# Minibinder design against CbpM

The target was the chaperone modulatory protein CbpM from Alphaproteobacteria, possibly a single domain of it. The site lay along its N-terminal strand and took in neighbouring strands and nearby helical residues.

Target sequence: MAAITHVFTIARVAELLGEDEDWLREISVEMEPEDGIISVYSIGDDYTPAFTDFGIDNLRQLVDIYKEDAKQLAAAPDKTKQRP

Starting binder, 93 residues: GARYRLLIGKENPFLSVRNLDDPDAPAIVINLAEEDPDSYGELYAFDREGMSEREALEEARDVLEEMRDNPEEFGVDEEVVERMIEAVEALLQ

Computed backbone of the complex, before any changes:
Amino acid sequence: MAAITHVFTIARVAELLGEDEDWLREISVEMEPEDGIISVYSIGDDYTPAFTDFGIDNLRQLVDIYKEDAKQLAAAPDKTKQRP
Amino acid sequence: GARYRLLIGKENPFLSVRNLDDPDAPAIVINLAEEDPDSYGELYAFDREGMSEREALEEARDVLEEMRDNPEEFGVDEEVVERMIEAVEALLQ
Repeated sequence: MAAITHVFTIARVAELLGEDEDWLREISVEMEPEDGIISVYSIGDDYTPAFTDFGIDNLRQLVDIYKEDAKQLAAAPDKTKQRP
Repeated sequence: GARYRLLIGKENPFLSVRNLDDPDAPAIVINLAEEDPDSYGELYAFDREGMSEREALEEARDVLEEMRDNPEEFGVDEEVVERMIEAVEALLQ
């Protein structure tokens, strides 16, 4: 039985990382399957993201990037005054 | 044949069989727990190639039978896995 991979749902990953689940869901939208994310579909069109160990590492890196961007955005010149 | 991904819940009685070559095809799902997917926690993923849908379901049954025969190795409840096997066999009928 080759290619057995453990995957962890986003709720479990949020506990592991100590981060907010809804926020992780938002930032994970840009991850692709090759980054270690898969979708676990349920009946009725609901689904939850799940992550391999590689996916968790990549998600952690995204978390770091977004936290750094938030610090830089707070210090950056206005970028939202283009339109009324 | 196509590439298929089998997802089998470790702690929950869940199975998904998804055709990776046809993103418009709905996955075949068995979920005996009737719980929100967020409660699944941990799953096993198995990728197979060159299969028809029926062959993917038969492979899922074979994997579940191996888990039933080795429940401590996979950390599963034998009786729960047996119920999953019965559900897959119903789909194969």

All structures and effects on binding described here were computed from predicted complexes, and none was measured.

In the starting model, binder G41, L43 and A45, in and just before strand 4, made backbone hydrogen bonds with target T9, V7 and T5. Side chains from the binder's other strands covered target I38, V40, Y41 and S42. Each variant was built on and compared with the current lead, the best design up to that point.

1. N31→L, P37→Q and F74→Y together ranked far lower than the starting design. Binder N31 in strand 3 had grazed target S42, while loop residues P37 and F74 had rested against target S42 and I4. The variant could not be placed on the target with confidence. Losing the proline may have loosened its loop, but no edit was tested alone, and all were dropped.

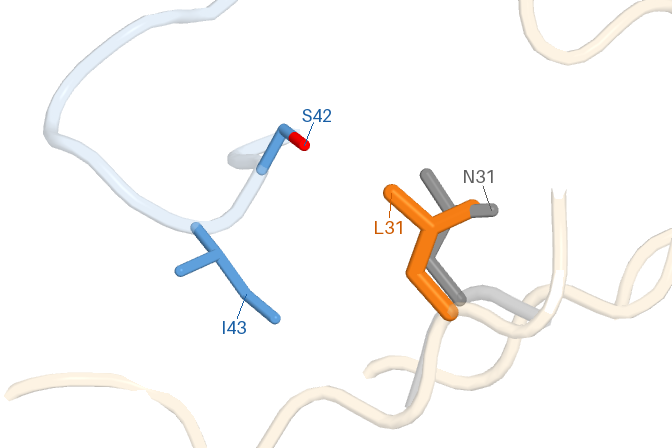
Binder edit N31→L beside target S42 and I43, with the old side chain gray, the new one orange and target residues blue. Only one of the repeated predictions is pictured each time, with dashes for its possible hydrogen bonds; a bond that most other predictions lack is treated as absent in the text.

2. L7→I with E42→F was predicted to diminish binding sharply, so the starting design stayed. Binder L7 in strand 1 had lain against target V40, and E42 in strand 4 had hydrogen-bonded to target H6 and touched F8. No reliable pose emerged. A phenylalanine side chain cannot make that hydrogen bond, and isoleucine branches closer to the backbone than leucine, so either edit could have spoiled the fit.

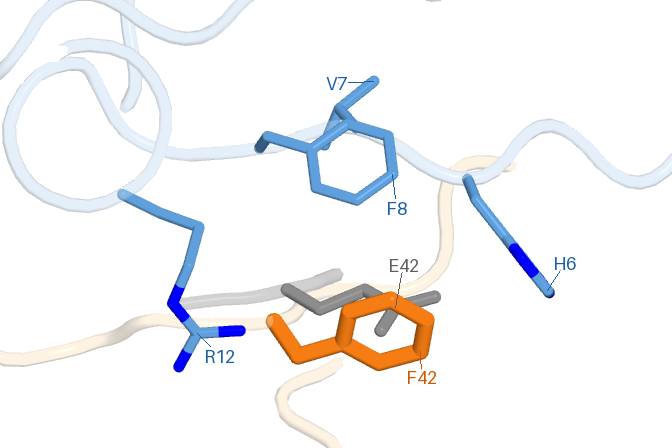
Binder edit E42→F with target H6, V7, F8 and R12.

3. The variant carrying D38→K and E66→Y ranked higher and became the current lead. Binder loop residue D38 had formed a salt bridge with target R25 but also sat near the like-charged target E21. Binder E66, in helix 1, had touched target M1. Neither new side chain held a lasting contact with the target. Relief of the repulsion from E21 may have outweighed the lost salt bridge, although the edits were not separated.

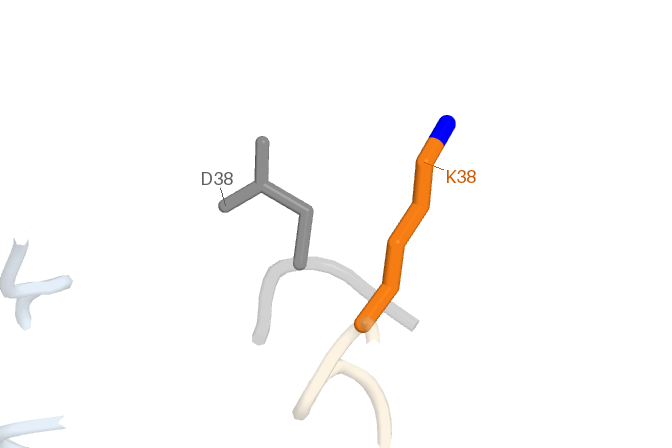
Binder edit D38→K, with no target residue near enough to be drawn.

4. Combining R18→Q, N31→L, L43→E and V63→I gave a much lower ranking, and the edits were discarded. In the current lead, R18 lay against target Y41, N31 brushed target I43, and helix residue V63 had no stable target partner. Binder L43 met target V7 through both backbone bonding and packing. The variant had no trustworthy pose, but placing a carboxylate against that nonpolar valine is a plausible cost.

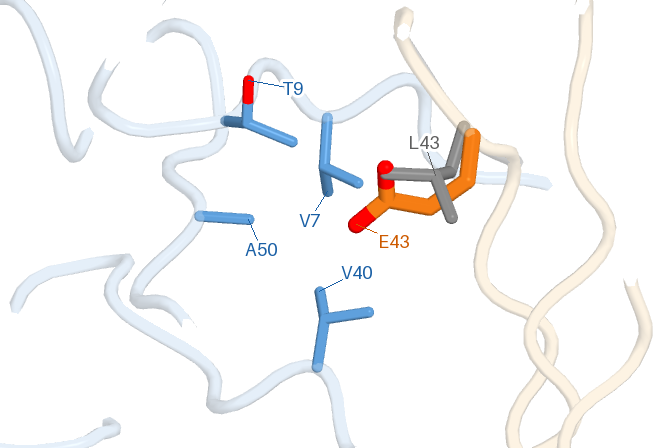
Binder edit L43→E among target V7, T9, V40 and A50.

5. R18→Q, E42→I and L43→E ranked far below the current lead. In that design, binder E42 hydrogen-bonded to target H6, lay against H6 and F8, and formed a salt bridge with target R12. Isoleucine could offer only the nonpolar part of this, while the other edits altered the binder's contacts with target Y41 and V7. No pose was well defined, perhaps because the charged and hydrophobic positions on strand 4 had traded places.

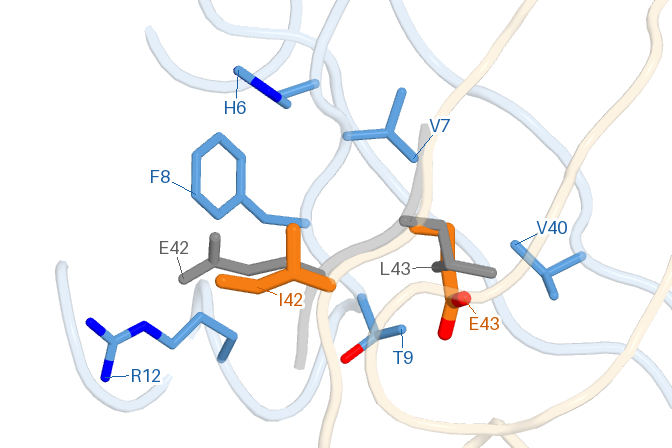
Binder edits L43→E and E42→I with target H6, V7, F8, R12 and V40.

6. With E11→N, F14→Y, R18→F and A45→E, predicted binding diminished greatly, and the current lead stood. Binder E11 had paired with the charge of target R12, strand 2 residues F14 and R18 had covered target V40 and Y41, and A45 had bonded to the backbone of target T5. The new arrangement was uncertain. Removing the charge at 11, or adding polar groups at 14 and 45, could each have contributed.

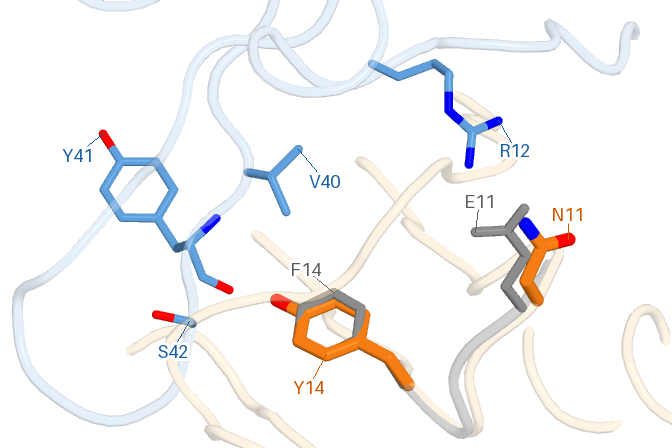
Binder edits F14→Y and E11→N near target R12, V40, Y41 and S42.

7. G41→D, Y44→I, A45→Q and F46→M ranked much lower as a set and were not kept. All lay along the binder's pairing edge, where G41 and A45 had bonded to the backbone of target T9 and T5. Binder Y44 had covered target I4 and H6, and F46 had also leaned on I4. No dependable complex was predicted. The edge may have needed its aromatic rings, the backbone freedom of glycine, or both.

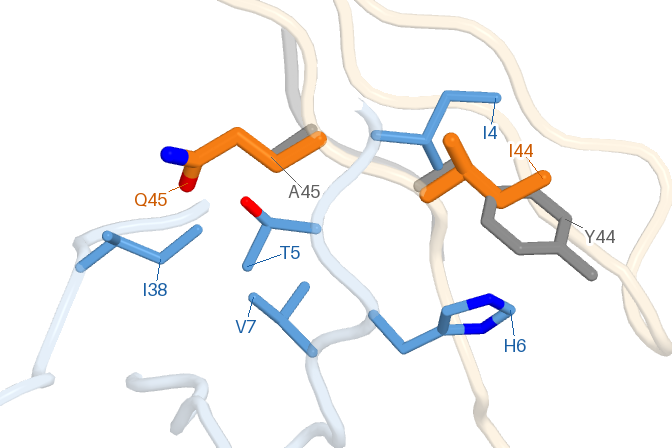
Binder edits A45→Q and Y44→I with target I4, T5, H6, V7 and I38.

8. The combination of S16→F, R18→L and S39→L was predicted to diminish binding severely and was set aside. In binder strand 2, S16 had skimmed target Y41 and R18 had rested on it, while loop residue S39 had no persistent target contact. The variant found no convincing position. Bulky groups in place of the serines may have crowded the interface, or leucine may have replaced arginine's long side chain poorly.

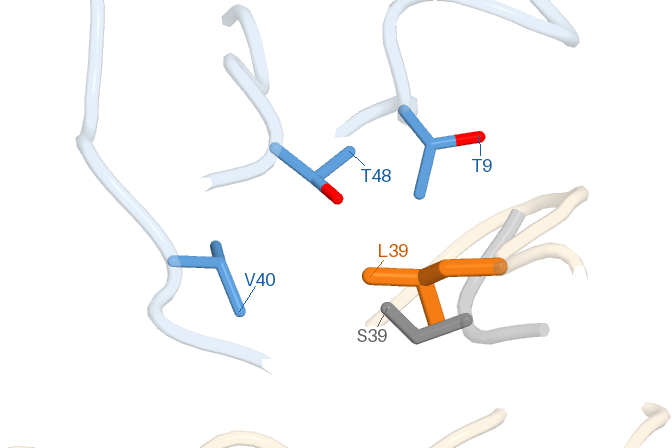
Binder edit S39→L near target T9, V40 and T48.

9. F14→S, S39→T and G41→M ranked far lower, leaving the current lead unchanged. Serine removed the binder ring that had covered target V40. Methionine added a long side chain where binder G41 had approached target T9 closely enough for backbone hydrogen bonding. Both seem likelier costs than the conservative edit at 39, though without a reliable pose this remained an inference.

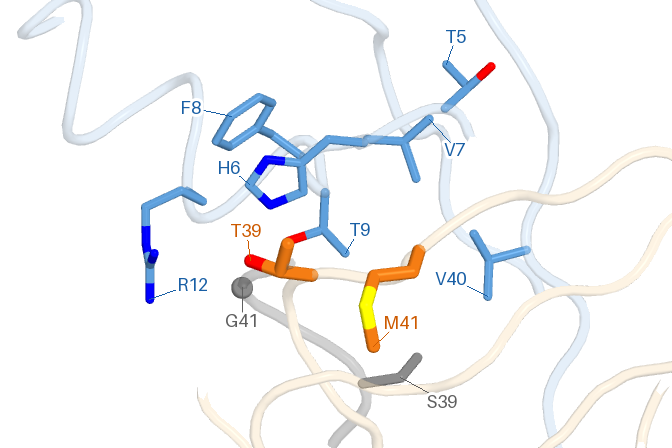
Binder edits G41→M and S39→T with target V7, F8, T9, R12 and V40.

10. A variant with L7→F, Y40→D, E42→V and Y44→F ranked lower and was not carried forward. Binder F7 reached beyond target V40 to V7, I38 and S39. Binder D40 only grazed target T9, as the tyrosine had, and F44 still covered target I4 and H6. Elsewhere, binder S16 gained a hydrogen bond to the backbone of target Y41, and V29 met target I43. Binder V42, however, retained only target F8, losing the H6 hydrogen bond and the R12 salt bridge. The added contacts apparently did not make up for those polar interactions.

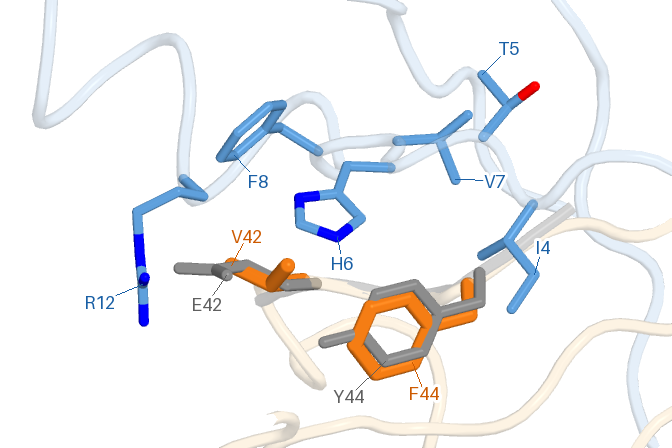
Binder edits E42→V and Y44→F with target I4, H6, F8 and R12.

11. L43→D plus F46→Y fell far below the current lead in the ranking. These strand 4 positions had rested on target V7 and I4, respectively, and the variant could not be positioned reliably. As with the earlier glutamates, an acid at binder 43 probably suited the nonpolar V7 poorly, although the new hydroxyl at 46 could not be ruled out.

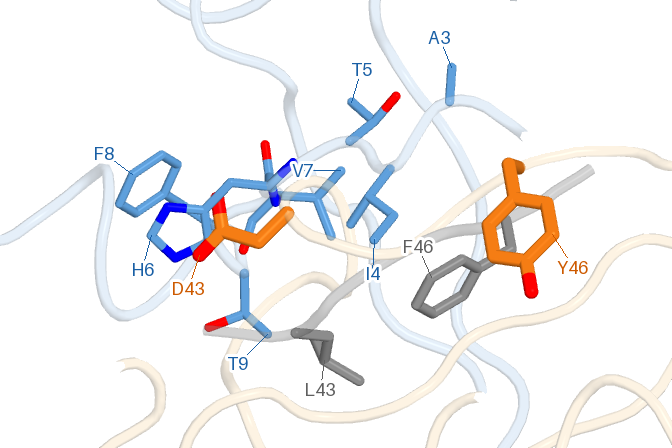
Binder edits L43→D and F46→Y along target A3 through T9.

12. F14→W, A45→L and R48→A were predicted to boost binding, and this variant became the current lead. Binder W14 lay against target I43, whereas the phenylalanine had met V40. Binder L45 preserved the backbone bond to target T5 and added contact with I38, while A48 gave up the arginine's contact with target A2. Binder F46 also picked up target A3, and V63 reached target I4. Broader hydrophobic contact may explain the gain, but no single edit could be credited.

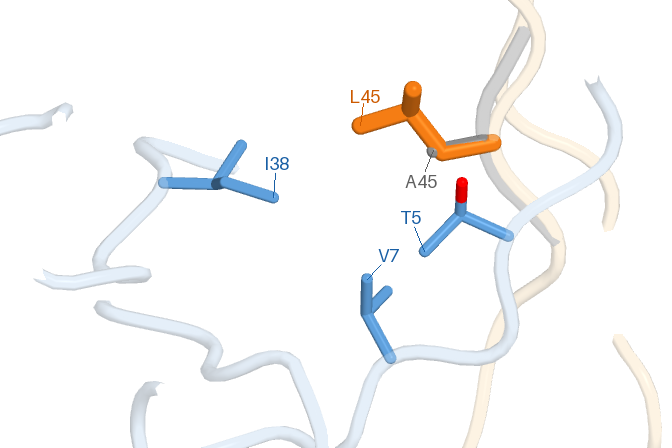
Binder edit A45→L with target T5, V7 and I38.

13. G9→A, W14→F, K38→N and L45→A ranked higher again and were all carried into the current lead. Where the lysine had found no steady partner, binder N38 hydrogen-bonded to target E21, T48 and the backbone of A11. It also nestled against A11 and T48, and its own backbone bonded to target T9. Binder A9 made no lasting target contact. The reversions returned F14 to target V40 and left A45 with just its backbone bond to target T5. Binder R5 and P37 regained target I38 and S42, while the salt bridge from binder E11 to target R12 was lost, as were the contacts that F46 and V63 had just acquired. The polar network around the neutral amide is an attractive explanation, though it was not isolated.

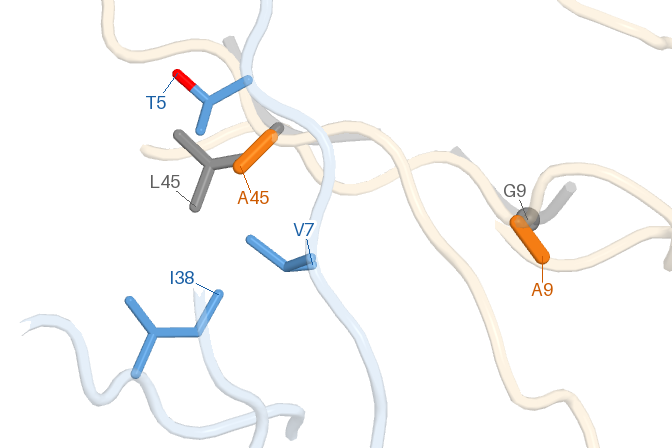
Binder edits L45→A and G9→A, shown with target T5, V7 and I38.

14. Introducing L7→A, E42→R and D47→P lowered the ranking steeply, and none was kept. Binder L7 had spanned target I38 and V40, a reach that alanine lacks. Arginine at binder 42 put a positive charge where glutamate had paired with target R12. Binder D47 had only brushed target A2, but proline could have distorted strand 4. With the complex poorly defined, any of these might have been responsible.

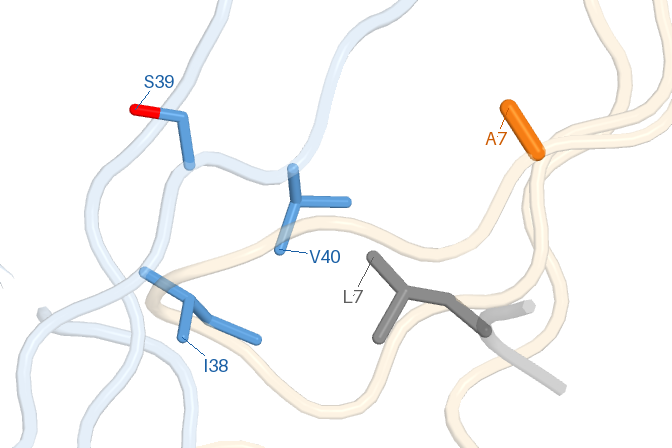
Binder edit L7→A beside target I38, S39 and V40.

15. L7→Y, N38→L, E42→R and F74→A were predicted to diminish binding greatly, so the current lead remained. No credible pose was obtained, but the earlier contacts suggested several costs. Leucine at binder 38 could not supply side-chain hydrogen bonds to target E21 or T48, and R42 again risked repelling target R12. Binder Y7 brought a hydroxyl toward target I38 and V40, and A74 lacked the ring that had covered target I4.

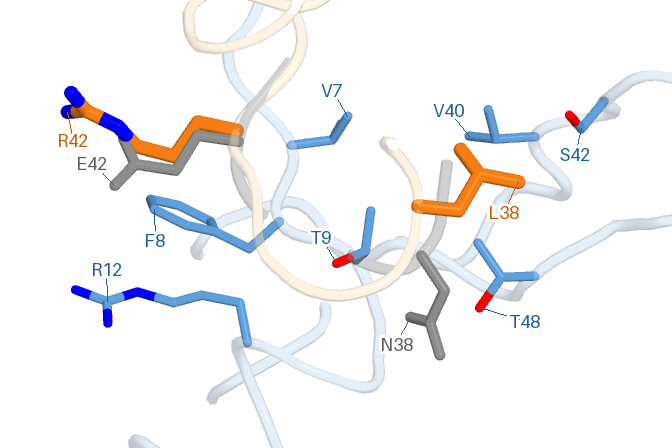
Binder edits N38→L and E42→R with target F8, T9, R12 and T48.

16. The set A2→F, L6→H, E42→I and L43→E ranked far lower and was discarded. Binder A2 and L6, in strand 1, had no regular target contact, so any effect of theirs may have come through the fold. The other edits repeated those in variant 5, removing the acid that engaged target H6 and R12 and placing one where leucine had touched target V7 and V40. The binder's placement was again uncertain.

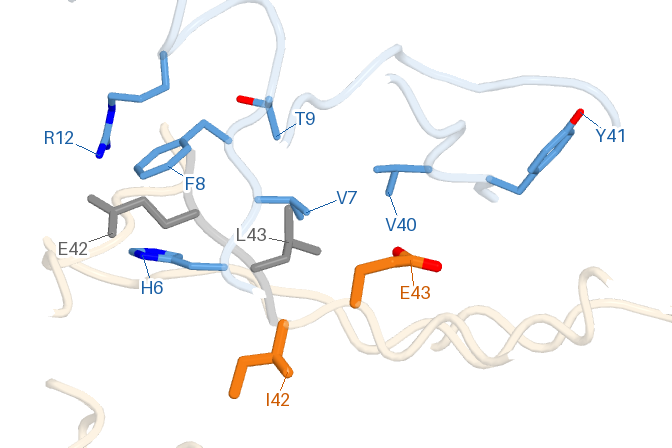
Binder edits L43→E and E42→I among target H6, V7, F8, R12, V40 and Y41.

The best design overall was variant 13, which ranked far higher than the start and had a confidently predicted interface. Its net edits were G9→A, D38→N, R48→A and E66→Y.

Final binder: GARYRLLIAKENPFLSVRNLDDPDAPAIVINLAEEDPNSYGELYAFDAEGMSEREALEEARDVLEYMRDNPEEFGVDEEVVERMIEAVEALLQ

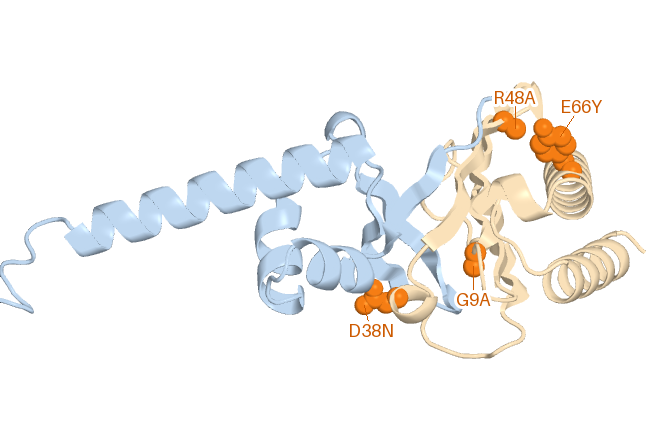
The whole final complex, with the target pale blue, the binder pale orange and side chains that differ from the start as orange spheres.

The predictions favored a binder that paired its backbone with target T5, V7 and T9 through positions 45, 43 and 41. Along that edge they favored glycine at 41, glutamate at 42 facing target H6 and R12, and leucine at 43 against target V7 and V40. Alanine and leucine were both accommodated at 45. Aromatic binder residues at 44, 46 and 74 surrounded target I4, while L7 and an aromatic at 14 covered the hydrophobic surface around target V40, and R18 lay on target Y41. At binder 38, the best design had a neutral amide able to hydrogen-bond with target E21 and T48.

The clearest things to avoid were an acid at binder 43 and replacement of E42, since every variant with either ranked lower. The same held for variants that replaced G41 or R18 or put a polar side chain at 45. All edits came in groups, so these preferences remain inferences about predicted binding.